# Antibody variants against N(4)-acetylcytidine amidohydrolase

The target is N(4)-acetylcytidine amidohydrolase from Enterobacteriaceae.

Target sequence: MQPNDITFFQRFQNDILAGRKTITIRDASESHFKAGDVLRVGRFEDDGYFCTIEVTGTSTVTLDTLNEKHAQQENMSLDELKRVIAEIYPNQTQFYVIDFKCL

Starting antibody Fv, with heavy (H:) and light (L:) chains each numbered sequentially: VH: EVQLVQSGAEVKKPGSSVKVSCKASGGTFNSYSISWVRQAPGQGLEWMGVIILILGFTNYAQKFQGRVTITADESTSTAYMELSSLRSEDTAVYYCARSPFYGTGFDYWGQGTLVTVSS VL: NFMLTQPHSVSESPGKTVTISCTRSSGSIGSNYVQWYQQRPGSAPTTVIYENSKRPSGVPDRFSGSIDSSSNSASLTISGLKTEDEADYYCQSADRKKLIEVFGGGTKLTVL

Folding the sequences together gives this model.
Amino acid sequence: MQPNDITFFQRFQNDILAGRKTITIRDASESHFKAGDVLRVGRFEDDGYFCTIEVTGTSTVTLDTLNEKHAQQENMSLDELKRVIAEIYPNQTQFYVIDFKCL
Amino acid sequence: EVQLVQSGAEVKKPGSSVKVSCKASGGTFNSYSISWVRQAPGQGLEWMGVIILILGFTNYAQKFQGRVTITADESTSTAYMELSSLRSEDTAVYYCARSPFYGTGFDYWGQGTLVTVSS
Amino acid sequence: NFMLTQPHSVSESPGKTVTISCTRSSGSIGSNYVQWYQQRPGSAPTTVIYENSKRPSGVPDRFSGSIDSSSNSASLTISGLKTEDEADYYCQSADRKKLIEVFGGGTKLTVL
């Protein structure tokens, strides 16, 4: 079985599968993906594969330039999005947006 | 003011389970992580696991994987730690501790709950 | 996983300075924050240093924390020692990728 290329917390799995979550926001350690990449997706908690995604675009953002469109694409309020990012990446301000679709 | 108030001391037999509560007051309950840390008599602090409320995520130290369950009830602002299959070496004071962001340190500690496991 | 190693005990006279070391066994000490906790007998721990070198409100400035990447260690330094500083001190750090936390073994500080 191939290893997973990227993981998400389990709370996001249903949103990804339903197409309600179409971006992810990552730090520099996951800044290498490119449009057209096909990624195996697993849960952070158990590394269990649950879908395959295609990267449809990439861009950069700072905590200050996050906006309501990013929040919609993440399926959460902008306030919640900023709190989730701060929880995962404290003291970071430069982020990488990965747009994707579930295959 | 922020306070973490834990349930009272317990005496348990080997093979049973214990569930310790940690009621938080002050601040917004969902904006924290809550860790559980234990200390056996005369020993150091040992991290058991965490619940990160905003992420709906729990994680456990490998030593306790399969025996520990950490949960929370938002309606009562209370976190819980349940440890099963108790042994005499589980005798310890059990603390809850919170962080505003995981990995940035604990800003408040509960008073501790002594759990004694004896036959 | 990693370990944090502290000396078992240190002692020094009032008014003097002590340094307690905390060495990380694997992974970089600088990649994750280090905290320091003070614990007096019969009491819950309290935080004296967080995020490597920051002091909570109410902690005197004679407590300081530092990181040394070359020795892969953190240090707690207490200057102007007072008898009330006699306590156990624990360092703590994390692996943020695995979301685990580890405490050092603790150091008993005696002020004589």
């Amino acid at each position: 079985m191939q290893p997973n290329d990227i993981t998400f917390f389990q709370r996001f799995q249903n949103d990804i599968l339903a197409g309600r979550k179409t971006i992810t926001i990552r730090d520099a350690s996951e800044s290498h993906f490119k449009a057209g990449d096909v990624l195996r997706v697993g849960r952070f908690e158990d590394d269990g594969y649950f879908c395959t995604i295609e990267v449809t675009g990439t861009s950069t953002v700072t905590l200050d330039t996050l906006n309501e469109k990013h929040a919609q694409q993440e399926n959460m309020s902008l306030d919640e999005l900023k709190r989730v990012i701060a929880e995962i990446y404290p003291n970071q301000t430069q982020f990488y947006v990965i747009d994707f679709k579930c295959l | 003011e922020v306070q973490l108030v834990q349930s009272g001391a317990e005496v348990k037999k080997p093979g049973s389970s214990v569930k310790v509560s940690c009621k938080a007051s002050g601040g917004t309950f969902n904006s924290y992580s809550i860790s559980w840390v234990r200390q056996a008599p005369g020993q150091g602090l040992e991290w058991m696991g965490v619940i990160i409320l905003i992420l709906g995520f729990t994680n456990y130290a490998q030593k306790f994987q399969g025996r520990v369950t950490i949960t929370a009830d938002e309606s009562t602002s209370t976190a819980y730690m349940e440890l099963s299959s108790l042994r005499s070496e589980d005798t310890a004071v059990y603390y809850c501790a919170r962080s505003p962001f995981y990995g940035t340190g604990f800003d408040y500690w509960g008073q501790g709950t002594l759990v004694t496991v004896s036959s | 996983n990693f370990m944090l190693t502290q000396p078992h005990s240190v002692s020094e006279s009032p008014g003097k300075t002590v340094t307690i070391s905390c060495t990380r066994s694997s992974g970089s000490i600088g990649s994750n924050y280090v905290q320091w906790y003070q614990q007096r007998p019969g009491s819950a721990p309290t935080t004296v240093i967080y995020e490597n070198s920051k002091r909570p409100s109410g902690v005197p400035d004679r407590f300081s924390g530092s990181i040394d990447s070359s020795s892969n260690s953190a240090s707690l330094t207490i200057s102007g020692l007072k008898t009330e500083d006699e306590a156990d001190y624990y360092c703590q750090s994390a692996d943020r990728k695995k979301l685990i936390e580890v405490f050092g073994g603790g150091t008993k500080l005696t002020v004589l």

All structures and binding effects here are computed, not measured, and may be mistaken.

Step 1. What do H:I54D, H:F57I and H:F101K do together? Result: predicted affinity is far lower, and the starting design remains the incumbent, the best so far. In that design, H:Ile54 lies against the target's Val84 and Glu87, H:Phe57 against Phe9, Phe44 and Glu45, and H:Phe101 against Ala86 (unprefixed residues are always the target's). Charges may suit these largely nonpolar contacts poorly, but the variant cannot be placed reliably enough to tell.

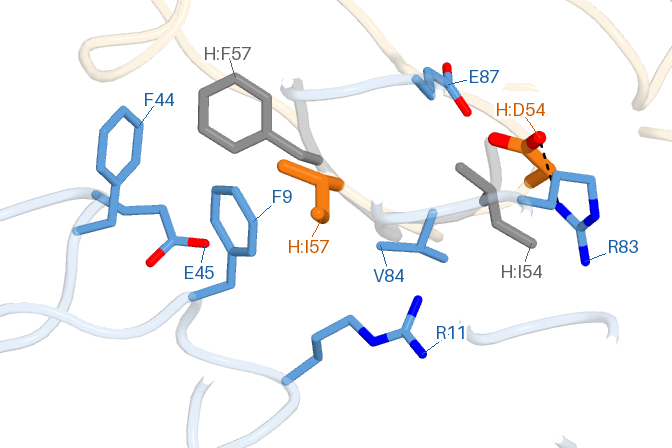
H:I54D and H:F57I near Phe9, Phe44, Val84 and Glu87, with old side chains gray, new ones orange and target residues blue. Dashes in these pictures mark polar contacts in a single prediction; the text counts only contacts that most of the models share.

Step 2. What happens when H:G56E adds a side chain to CDR-H2? Result: predicted affinity is far higher, making this the incumbent. The glycine has no stable target contact, whereas H:Glu56 rests against Arg11. Reaching that helix residue plausibly extends the interface; despite the opposite charges, no salt bridge is modelled.

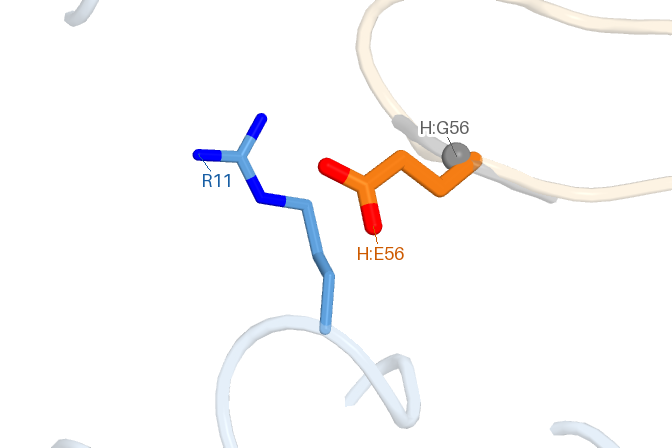
H:G56E beside Arg11.

Step 3. How does L:R96V fare in CDR-L3? Result: it lowers predicted affinity and is dropped. In the incumbent, L:Arg96 only grazes Ile88 and Tyr89. The valine sits against Pro90, while L:Lys97 gains a salt bridge to Asp27 and a hydrogen bond to Ser29. These added contacts leave the decline unexplained.

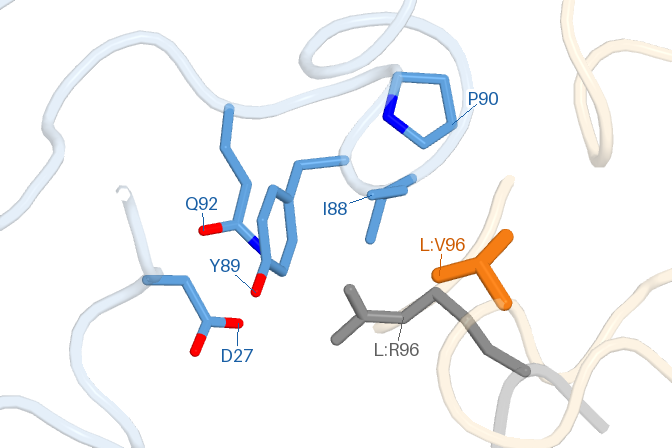
L:R96V with Asp27, Ile88, Tyr89 and Pro90.

Step 4. What does an aromatic ring do in H:E56Y? Result: predicted affinity is about the same, so the glutamate stays. Both side chains lean on Arg11, which suggests that reaching the arginine matters more than carrying a negative charge.

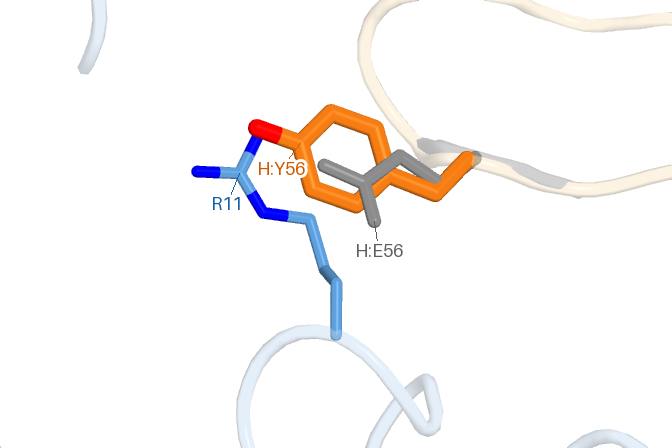
H:E56Y next to Arg11.

Step 5. What follows from H:F57A? Result: predicted affinity is lower, and the incumbent stands. The phenylalanine spans the target's loop residues Phe9, Phe44 and Glu45. Alanine reaches only Phe9, and L:Leu99 loses its own contact with that residue. A methyl group seems too small to cover this aromatic patch.

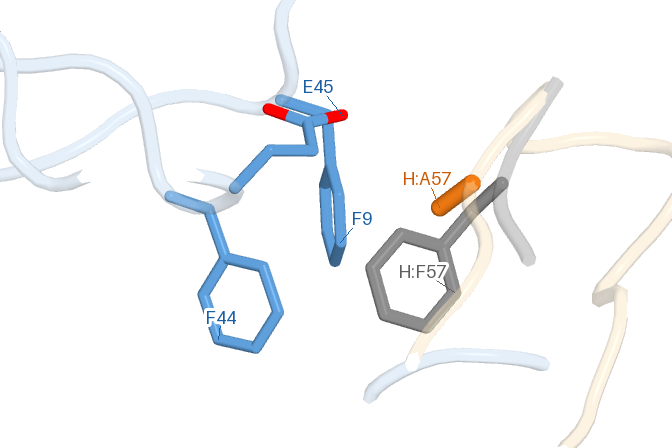
H:F57A facing Phe9, Phe44 and Glu45.

Step 6. How do H:I54T, L:S31K and L:D95E combine? Result: the trio has lower predicted affinity and is set aside. H:Thr54 keeps the backbone hydrogen bond to Arg11 but loses the isoleucine's packing against Glu80, Arg83, Val84 and Glu87. Neither light-chain position contacts the target consistently, before or after. The smaller, more polar threonine is therefore the likeliest cause, though it is not tested alone.

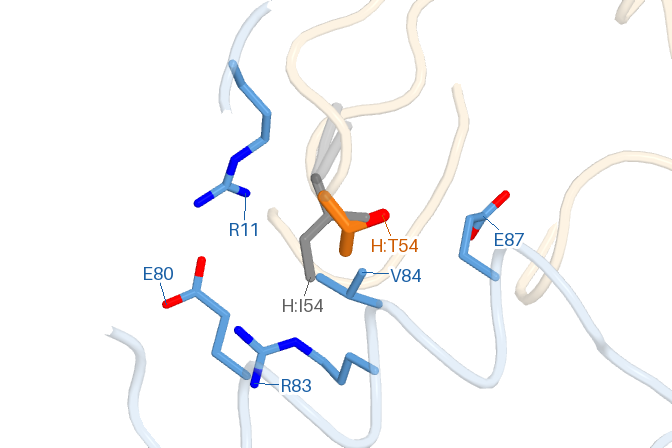
H:I54T with Arg11, Glu80, Arg83, Val84 and Glu87.

Step 7. What about H:I54L, H:F57L and H:Y102S? Result: predicted affinity is much lower, and none is kept. H:Leu54 holds Arg11, Arg83 and Val84 but loses Glu80 and Glu87, while H:Leu57 keeps the phenylalanine's partners. H:Ser102 adds a hydrogen bond to Glu87 alongside the existing backbone one, and H:Phe101 gains contact there too. The leucines may fit less snugly, but the contacts hardly account for so large a loss.

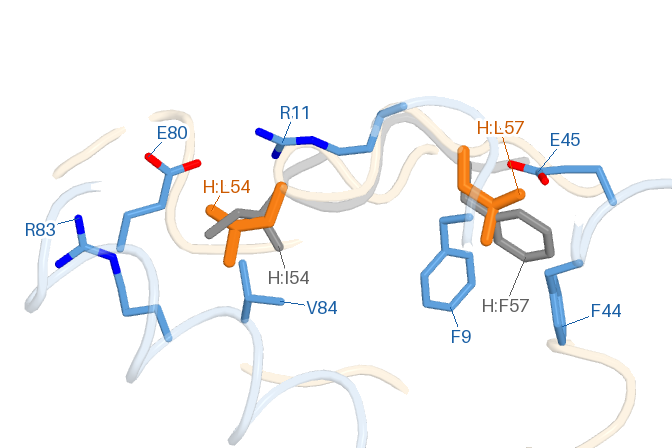
H:I54L and H:F57L among Phe9, Phe44, Glu80, Arg83 and Val84.

Step 8. What comes of removing a hydroxyl with H:Y102F? Result: predicted affinity is higher, and the replacement joins the incumbent. Both residues hydrogen-bond to Glu87 through the CDR-H3 backbone, which needs no hydroxyl. That unchanged contact does not explain the gain.

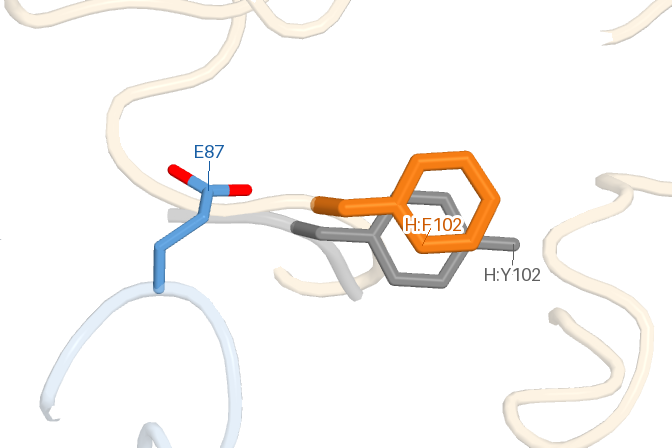
H:Y102F beside Glu87.

Step 9. Does H:S31D in CDR-H1 make a difference? Result: predicted affinity is essentially unchanged, and the serine stays. It only brushes Arg83, whereas the aspartate forms a salt bridge with it. The cost of pulling water away from both charges may cancel their attraction.

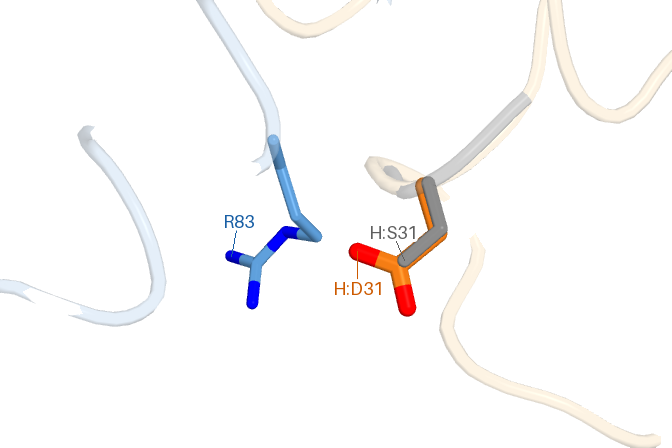
H:S31D near Arg83.

Step 10. What is the joint effect of H:S33N, H:L53P and H:P100K? Result: the variant has higher predicted affinity, and all three are carried forward. H:Asn33 hydrogen-bonds to Glu87, where the serine has no lasting contact. Position H:53 stays off the target, and H:100 still only skims Glu87. An amide reaching the acid is a plausible source of the gain, but the replacements cannot be credited separately.

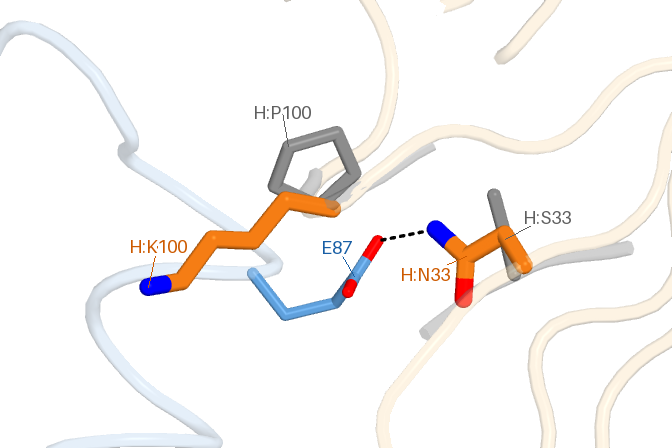
H:P100K and H:S33N around Glu87.

Step 11. What changes with L:L99R? Result: predicted affinity holds about level, and the incumbent keeps its leucine. That side chain touches Phe9 and Phe44, the arginine only Phe44. The Phe9 contact appears dispensable, perhaps because H:Leu55 and H:Phe57 also cover that ring.

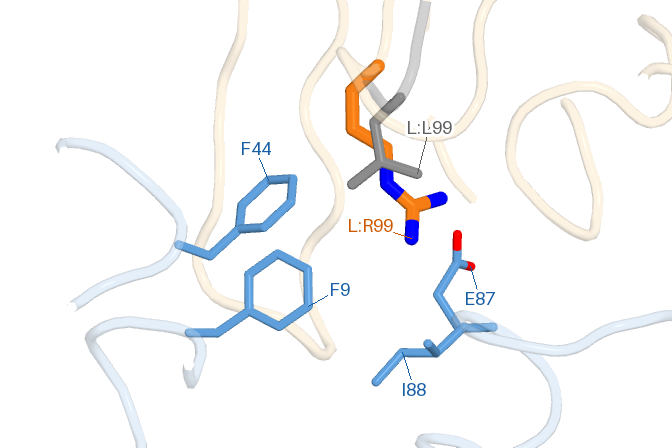
L:L99R with Phe9 and Phe44.

Step 12. How does H:N30F compare? Result: there is little change in predicted affinity, so the asparagine remains. Either residue makes only glancing contact with Arg83, suggesting a peripheral position where a ring finds little to rest on.

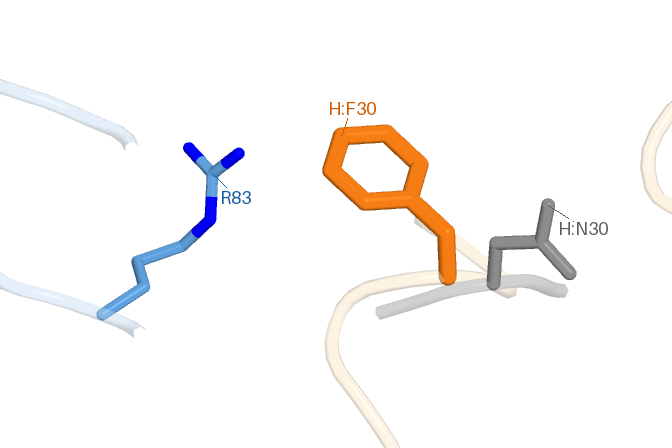
H:N30F near Arg83.

Step 13. Where do H:I54F, H:F57Y and H:K100R lead? Result: predicted affinity is far lower, leaving the incumbent in place. H:Phe54 trades contact with Glu87 for Glu80, H:Tyr57 keeps the same partners, and H:Leu55 loses Ile88, although L:Ser31 gains a backbone hydrogen bond to Asn91. Where the lysine grazes Glu87, H:Arg100 sits close to the positive Arg83. Repulsion and disturbed packing could both contribute.

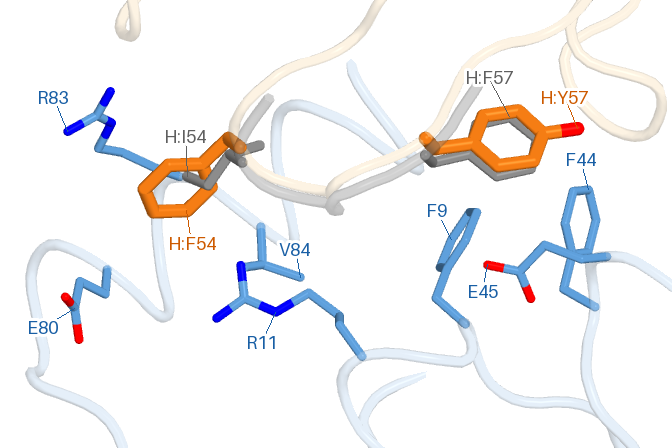
H:I54F and H:F57Y with Phe9, Phe44, Glu80, Arg83 and Val84.

Step 14. What does a positive charge do in H:N33R? Result: it sharply lowers predicted affinity and is not kept. The hydrogen bond to Glu87 becomes a salt bridge, but H:Phe102 loses its backbone bond to that glutamate. Packing between H:Thr104 and Pro90, and between L:Tyr33 and Asn91, also disappears. The long arginine probably crowds the site at its neighbours' expense.

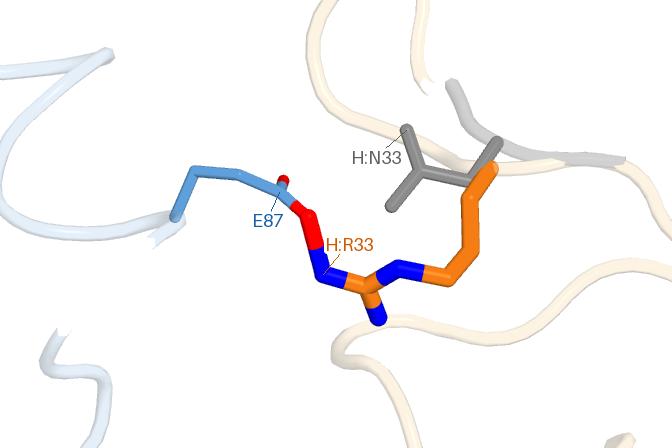
H:N33R beside Glu87.

Step 15. How does H:F101K behave on its own? Result: predicted affinity comes out lower, so the phenylalanine stays. The ring lies against Ala86 and Glu87; lysine touches both and adds Pro90. A flexible, charged chain may cover this helix surface less well than a flat ring, even while touching more residues.

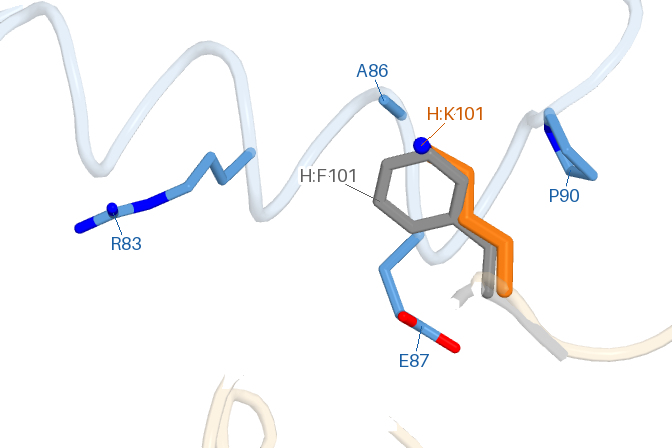
H:F101K with Ala86, Glu87 and Pro90.

Step 16. What happens with H:N33R, H:E56D and H:F102R together? Result: predicted affinity is much lower, and the incumbent is retained. H:Arg33 again forms a salt bridge with Glu87, while the shorter H:Asp56 loses Arg11. H:Arg102 exchanges the backbone bond to Glu87 for a hydrogen bond to Tyr89 and approaches the like-charged Arg26. The antibody shifts on the target, parting H:Leu55 from Glu87, H:Phe101 from Ala86 and H:Thr104 from Pro90. Any of the replacements may contribute.

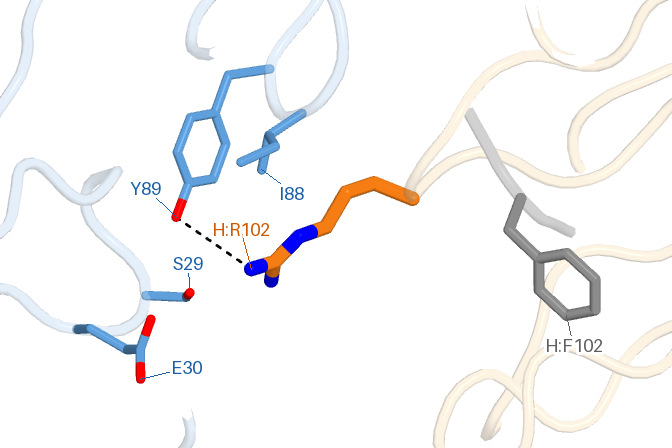
H:F102R near Ser29, Glu30, Ile88 and Tyr89, with the old binder overlaid on the new pose.

Step 17. What does the uncharged ring of H:N33Y do? Result: predicted affinity is far lower, and the asparagine is kept. Tyrosine presses against Glu87 and hydrogen-bonds to its backbone, but H:Ile52, H:Ile54 and H:Leu55 all lose their packing there. New contacts from H:Ile54 to Glu80 and H:Leu55 to Val84 apparently do not compensate. As with arginine, bulk here seems to displace other partners of Glu87.

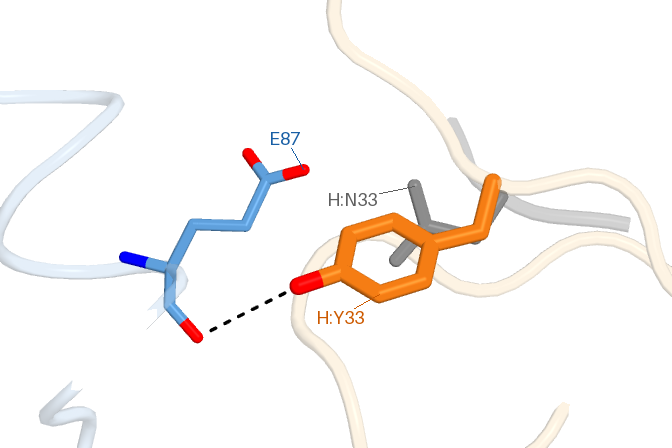
H:N33Y next to Glu87.

The best design overall is the step 10 variant, with far higher predicted affinity than the start. It carries H:S33N, H:L53P, H:G56E, H:P100K and H:Y102F.

Final sequence: VH: EVQLVQSGAEVKKPGSSVKVSCKASGGTFNSYNISWVRQAPGQGLEWMGVIIPILEFTNYAQKFQGRVTITADESTSTAYMELSSLRSEDTAVYYCARSKFFGTGFDYWGQGTLVTVSS VL: NFMLTQPHSVSESPGKTVTISCTRSSGSIGSNYVQWYQQRPGSAPTTVIYENSKRPSGVPDRFSGSIDSSSNSASLTISGLKTEDEADYYCQSADRKKLIEVFGGGTKLTVL

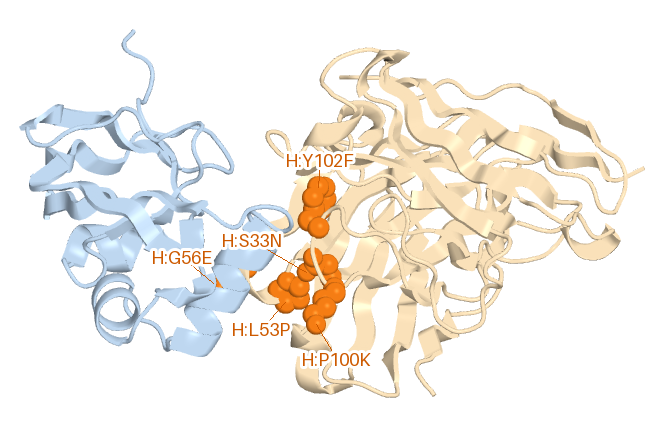
The final complex, with the target pale blue, the binder pale orange and side chains that differ from the start as orange spheres.

The predictions favor a binder that surrounds the target's Glu87 without crowding it. That means a compact hydrogen-bonding residue such as asparagine at H:33, aliphatic side chains at H:52, H:54 and H:55, and phenylalanine at H:101 and H:102, the latter bonding through its backbone. Isoleucine looks preferable at H:54, though its alternatives appear only alongside other replacements.

They also favor a side chain at H:56 long enough to reach Arg11, either glutamate or tyrosine, and phenylalanine at H:57 over Phe9 and Phe44. On the loop beyond the Glu87 helix, H:Thr104 and L:Arg96 meet Pro90 and L:Tyr33 meets Asn91. Positions H:30, H:31 and L:99 tolerate the replacements tried.

The choices to avoid, on these predictions, are bulky residues at H:33, glycine at H:56, alanine at H:57, lysine at H:101 and valine at L:96, and possibly arginines placed near the target's Arg26 or Arg83. Preserving the fit around Glu87 appears to count for more than adding a salt bridge.